# Fitting a minibinder to a plasmid stabilization protein

The surface our binder covers runs from a helix across several strands and their loops, mixing hydrophobic side chains with lysines and arginines. It belongs to our target, a plasmid stabilization system protein from Bacteroidota. The 91-residue binder meets it with its first strand, its second and third helices, and nearby loops.

Target sequence: MAFKVVIKPEAEQELLEALKWYDSKEINLGSELYFEISKLIDAIQENPNLFQKRYKDFRITFTKRFRYGIHYTLEKDIIYIHAILHTSQKSPK

Starting binder: HRKIILLDLLAIEEDGGYRVLAILQYDDGSYQKFDANTGEPTDITKAQAEELQAQVDEEEWAENFWEGLHKLSDKGFEAFVSLLIDALLNQ

Folding the sequences together gives this model.
Amino acid sequence: MAFKVVIKPEAEQELLEALKWYDSKEINLGSELYFEISKLIDAIQENPNLFQKRYKDFRITFTKRFRYGIHYTLEKDIIYIHAILHTSQKSPK
Amino acid sequence: HRKIILLDLLAIEEDGGYRVLAILQYDDGSYQKFDANTGEPTDITKAQAEELQAQVDEEEWAENFWEGLHKLSDKGFEAFVSLLIDALLNQ
Repeated sequence: MAFKVVIKPEAEQELLEALKWYDSKEINLGSELYFEISKLIDAIQENPNLFQKRYKDFRITFTKRFRYGIHYTLEKDIIYIHAILHTSQKSPK
Repeated sequence: HRKIILLDLLAIEEDGGYRVLAILQYDDGSYQKFDANTGEPTDITKAQAEELQAQVDEEEWAENFWEGLHKLSDKGFEAFVSLLIDALLNQ
């Protein structure tokens, strides 16, 4: 089964802000974060049910190096990315 | 080699904080827990996994889990997340 990925506007904004911040710190850091996030989303797309769904059907996984959490739901054949937040930030709703 | 087919991420209230765990369900029917605070996987029964899962505050799960993660040492966080990423990438 092929799953589609939709990144919601709030998560897209969070990602763009993170990329901009890391680019301001050191050349290539934003691109390295983007790569790590992209690989994680690809892995979710290949096995979206691996993580047990919890309250309101949310699932969470994390990047290792940059310590970002990715919050997603699965509805039929669509994976919705709701939040991309550093673990030092407030949890998503 | 047995394969992880489900990961369940738990935050359980303990001594004014949150104990962060992963329950691993394997394709051969076995279960383990991985405790982010101690870093040591241990075999558990299905019933033991269900007892831990029942202690989760469902409505506050995300907030409690995030708080527990935030307080982990860097080494504890890395070990925990490495487990999750390895399970996700090595289907």

Every structure and outcome here is computed, not measured. Each step makes one substitution in the running best, initially the starting binder, and only improvements are carried forward.

## 1. L89W

Binder Leu89, on the third helix, grazes target Ala43. Does binding survive L89W? Yes, predicted binding is about the same. Tryptophan reaches target Lys39 and Ala43, but that extra contact seems to add little.

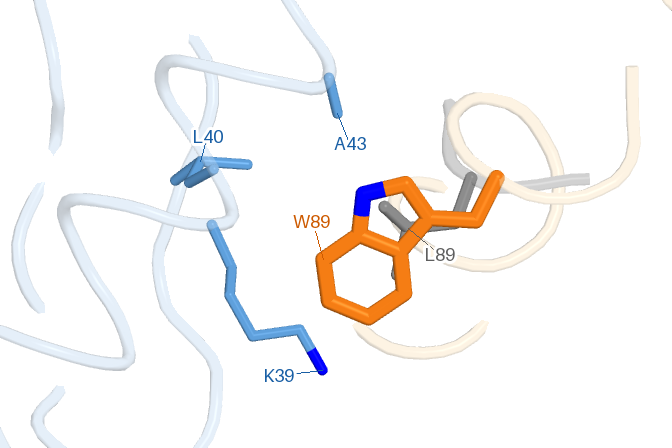
L89W near target Lys39, Leu40 and Ala43, with the old side chain gray, the new one orange and target residues blue. Each close-up shows one of several predicted models, with close polar atoms joined by dashes; the description keeps to bonds found in a majority of the models.

## 2. F77D

Binder Phe77, on the same helix, rests against target Arg67 and Thr87. How should we rate F77D? Neutral, most likely. Aspartate forms a salt bridge with Arg67, which may compensate for the lost ring.

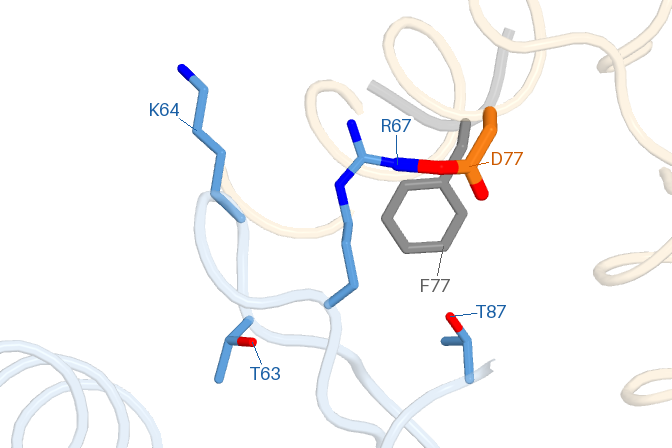
F77D beside target Thr63, Lys64, Arg67 and Thr87.

## 3. I5W

Binder Ile5, on the first strand, only brushes target Leu50. Is I5W predicted to strengthen or weaken binding? To weaken it greatly. The variant cannot be placed reliably on the target; perhaps the bulky ring disturbs the binder's own fold.

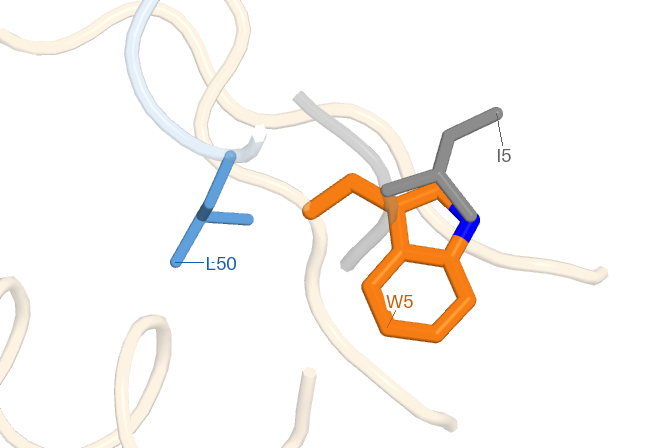
I5W, laid onto the earlier design's pose, near target Leu50.

## 4. L84H

Binder Leu84, on the third helix, leans on target Phe51. Would L84H make the binder better? Probably not; it looks unchanged. Histidine finds no consistent partner on the target, suggesting that the leucine's contact is dispensable.

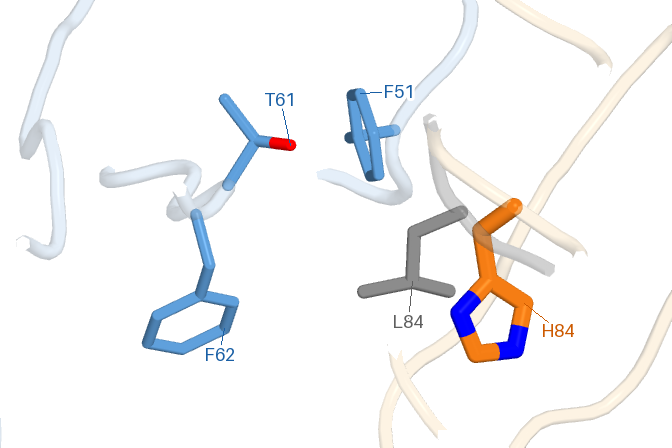
L84H near target Phe51, Thr61 and Phe62.

## 5. E63Q

Binder Glu63, on the second helix, just reaches target Ser91. What consequence does E63Q have? Essentially none for predicted binding. Glutamine skims target Ser91 and Lys93, so the charge appears unimportant here.

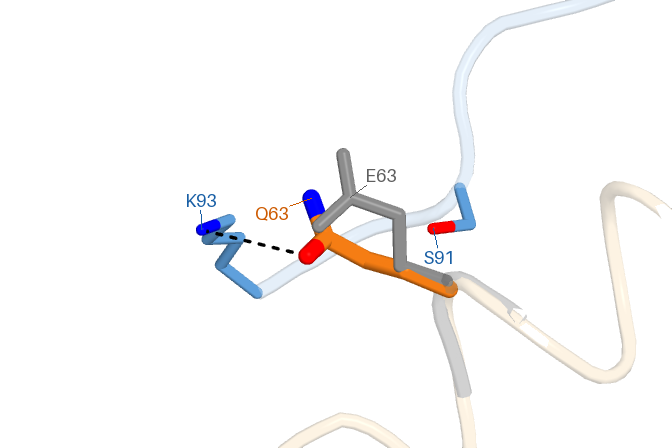
E63Q beside target Ser91 and Lys93.

## 6. L7I

Binder Leu7, on the first strand, makes backbone-to-backbone hydrogen bonds with target Leu50 and Gln52 and lies against Leu50 and Phe51. Does binding survive L7I? Yes, and it is predicted to improve greatly, making this the running best.

Isoleucine keeps the same partners, so its own contacts do not explain the gain. Its beta-branched shape favors strands and may steady the backbone pairing. Among other shifts, binder Leu9 and Trp61 now reach target Phe62 and Phe58, respectively.

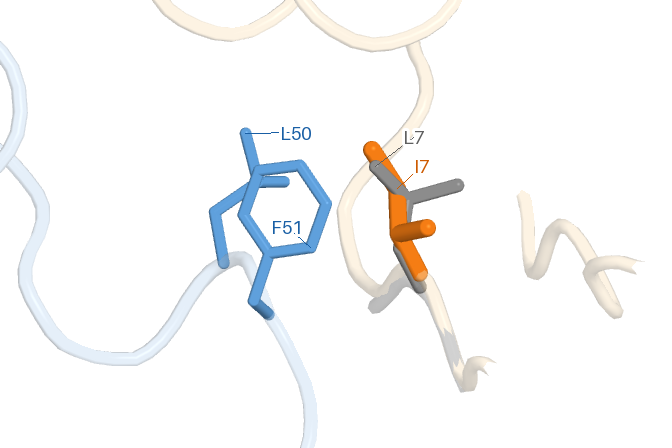
L7I beside target Leu50 and Phe51.

## 7. W66M

Binder Trp66, on the second helix, touches target Gly69, His71, Leu85, Thr87 and Ser91 and hydrogen-bonds to the Gln89 backbone. How does W66M rate? Strongly beneficial, most likely, and it joins L7I in the running best.

Methionine settles against target Ile60, Gly69 and Thr87. The backbone of binder Ala62 gains a hydrogen bond to target Ser91, and binder His70 shifts its bond from the backbone of target Thr87 to the side chain. A slimmer, flexible residue may let this helix seat better.

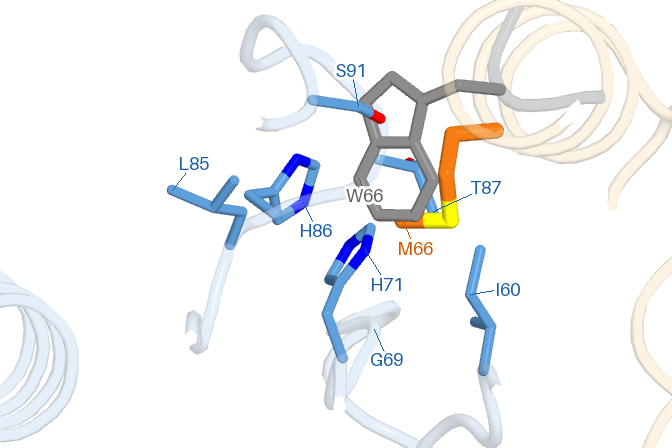
W66M among target Ile60, Gly69, His71, Leu85, Thr87 and Ser91.

## 8. I5D

Binder Ile5 still makes only glancing contact with target Leu50. Should we expect I5D to strengthen or weaken binding? The prediction is much weaker binding, again without a reliable placement. Since both bulk and charge fare badly, isoleucine may be supporting the binder's own structure.

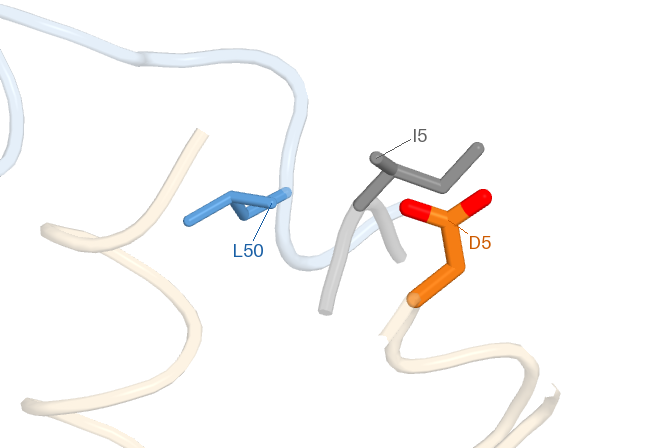
I5D near target Leu50.

## 9. V81A

Binder Val81, on the third helix, meets target Phe62 and Lys64. Would V81A make the binder better? Probably, yes, and the running best now carries it too. Alanine keeps both partners, while binder Phe77 gains contact with target Phe62 and binder Leu9 loses it. The smaller, helix-favoring residue may allow a closer fit.

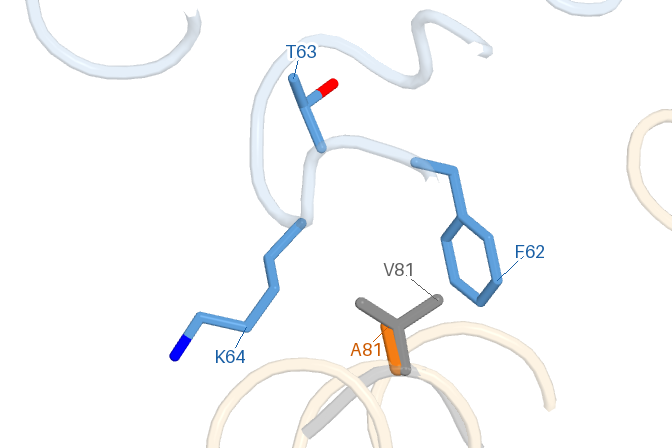
V81A beside target Phe62, Thr63 and Lys64.

## 10. H70A

Binder His70, on the second helix, hydrogen-bonds to target Thr87 and touches both it and Ser88. What does H70A do to binding? Predicted binding becomes far weaker. Alanine still touches Thr87 but loses the hydrogen bond and Ser88, which suggests that this loop needs a polar partner.

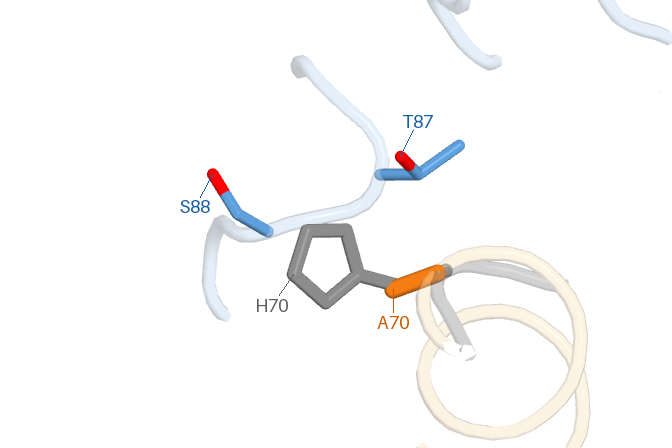
H70A beside target Thr87 and Ser88.

## 11. L88M

Binder Leu88, on the third helix, nestles among target Ala43, Ile44, Leu50, Phe51 and Thr61. Does binding come through L88M intact? No, it is predicted to weaken. Methionine trades target Ile44 for Leu40, while binder Ile85 loses target Phe62 and binder Asp86 loses its salt bridge to target Lys64. The longer chain may nudge the helix out of position.

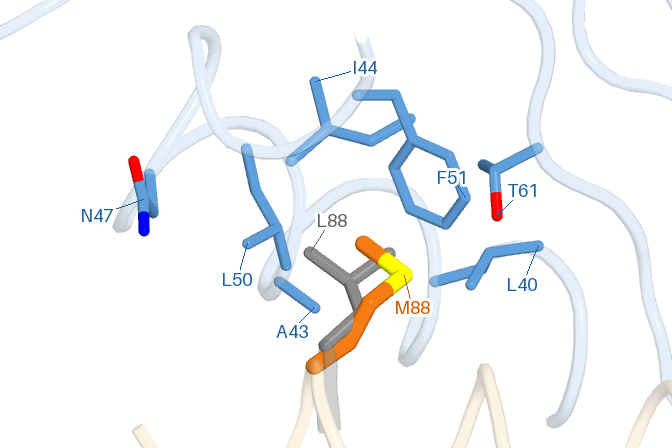
L88M among target Leu40, Ala43, Ile44, Leu50, Phe51 and Thr61.

## 12. L88A

With binder Leu88 still in that largely hydrophobic patch, how would you rate L88A? Neutral, most likely. Alanine retains only target Phe51, so the amount of contact does not explain the result. The site apparently tolerates empty space better than methionine's different shape.

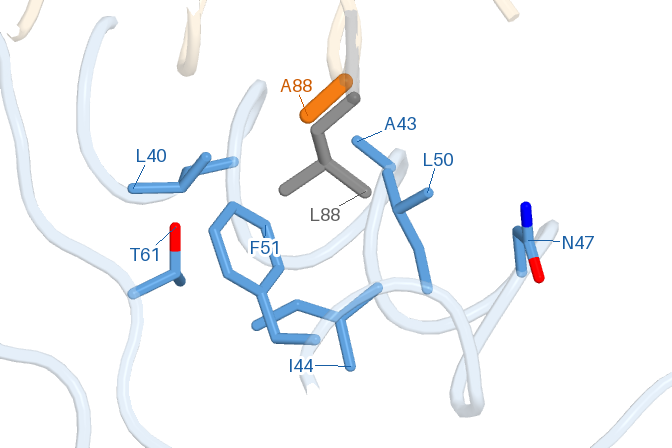
L88A among target Ala43, Ile44, Leu50, Phe51 and Thr61.

## 13. L6R

Binder Leu6, on the first strand, lies against target Gln52. Is L6R predicted to tighten or loosen binding? To loosen it. Arginine keeps that contact and adds hydrogen bonds to Gln52 and the backbone of target Asn49, so the contacts do not account for the loss. Positive charge may be unwelcome near this basic surface.

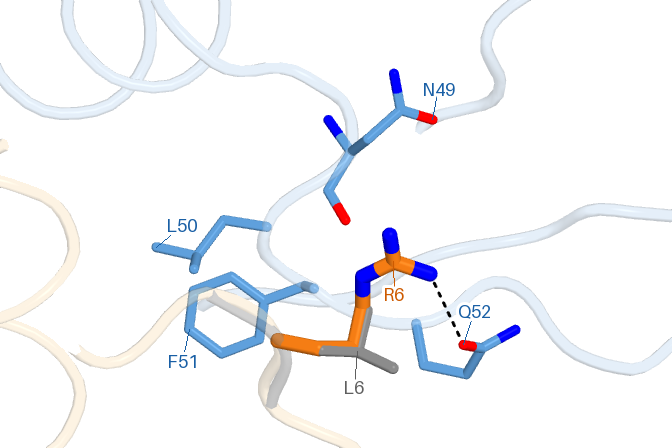
L6R beside target Asn49, Leu50, Phe51 and Gln52.

## 14. H70N

Return to binder His70, bonded to target Thr87 and touching Ser88. Would H70N improve the binder? Probably not; it looks unchanged. Asparagine preserves those interactions and adds a hydrogen bond to the Ser88 backbone. Set beside alanine, this suggests that bonding to the loop matters more than having a ring.

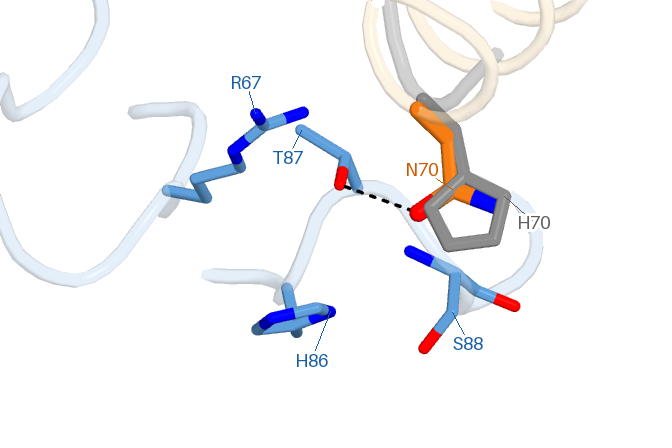
H70N near target Arg67, His86, Thr87 and Ser88.

## 15. E59D

Binder Glu59, in a loop, rests on target Tyr55. What follows from E59D? Predicted binding stays about the same. Aspartate keeps the charge and still reaches Tyr55, so the extra length seems unnecessary.

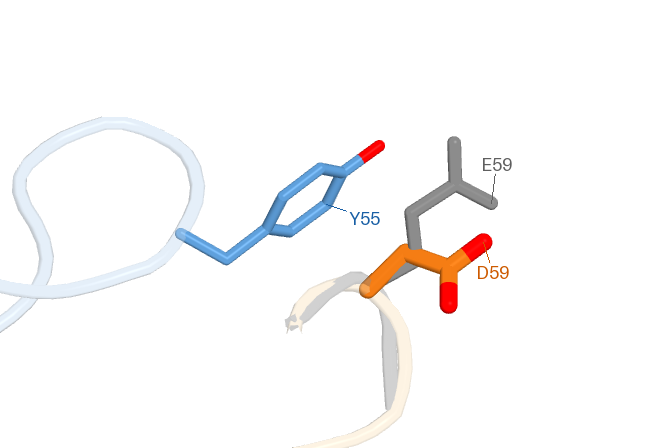
E59D beside target Tyr55.

## 16. F77Q

Binder Phe77 now lies against target Phe62, Lys64 and Arg67. Does binding survive F77Q intact? No, it is predicted to weaken sharply. Glutamine keeps Arg67 and hydrogen-bonds to the backbone of target Thr63, but gives up Phe62 and Lys64.

Why, then, is aspartate tolerated in step 2? It offers a salt bridge that glutamine cannot, and in that earlier design the ring has no Phe62 contact to lose. Either difference could matter.

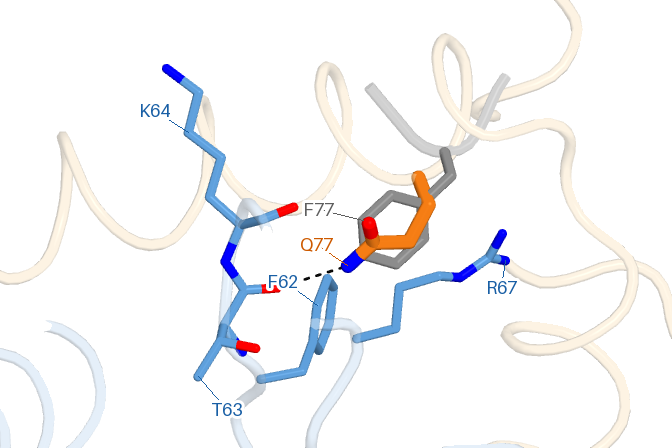
F77Q beside target Phe62, Thr63, Lys64 and Arg67.

## 17. A81D

Binder Ala81 sits against target Phe62 and Lys64. How should we judge A81D? Very harmful, most likely. Aspartate keeps only Lys64, and binder Asp86 loses its salt bridge to that lysine. A carboxylate is probably costly to bury beside Phe62, where valine fits and alanine fits better.

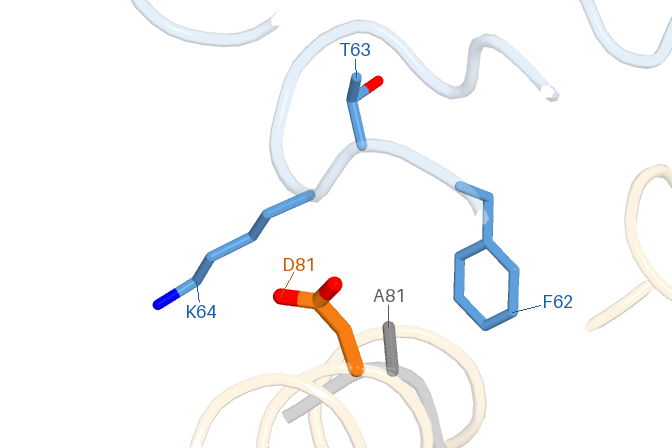
A81D beside target Phe62, Thr63 and Lys64.

## What this target wants

The best design overall carries L7I, W66M and V81A, and is predicted to bind far better than the start.

Final binder: HRKIILIDLLAIEEDGGYRVLAILQYDDGSYQKFDANTGEPTDITKAQAEELQAQVDEEEWAENFMEGLHKLSDKGFEAFASLLIDALLNQ

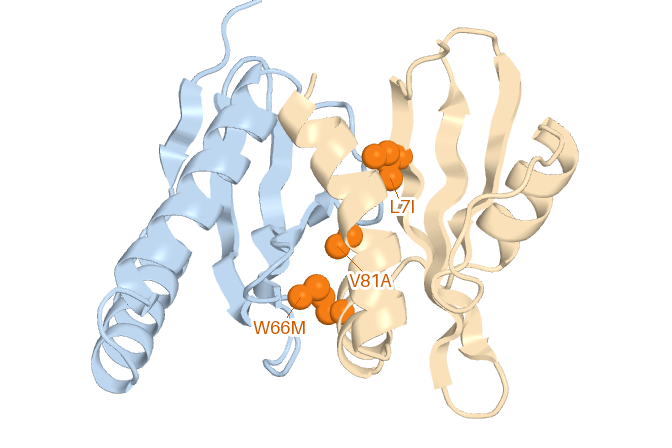
The final complex, with the target pale blue, the binder pale orange and the side chains that differ from the start as orange spheres.

On the binder's first strand, the predictions favor Ile7, pairing backbones with target Leu50 and Gln52, and keeping Ile5 despite its slight contact. On the second helix they favor flexible, hydrophobic Met66 and a hydrogen-bonding histidine or asparagine at 70, facing target Thr87. On the third they favor small Ala81 together with aromatic Phe77, both against target Phe62. The binder's acidic residues also pair with target Arg54, Lys64, Arg67 and Lys93, though no step tests those final salt bridges directly.

Binder positions 59, 63, 84 and 89 tolerate the substitutions tried, and 88 accepts leucine or alanine. In the binder, the predictions disfavor tryptophan or aspartate at 5, arginine at 6, alanine at 70, glutamine at 77, aspartate at 81 and methionine at 88.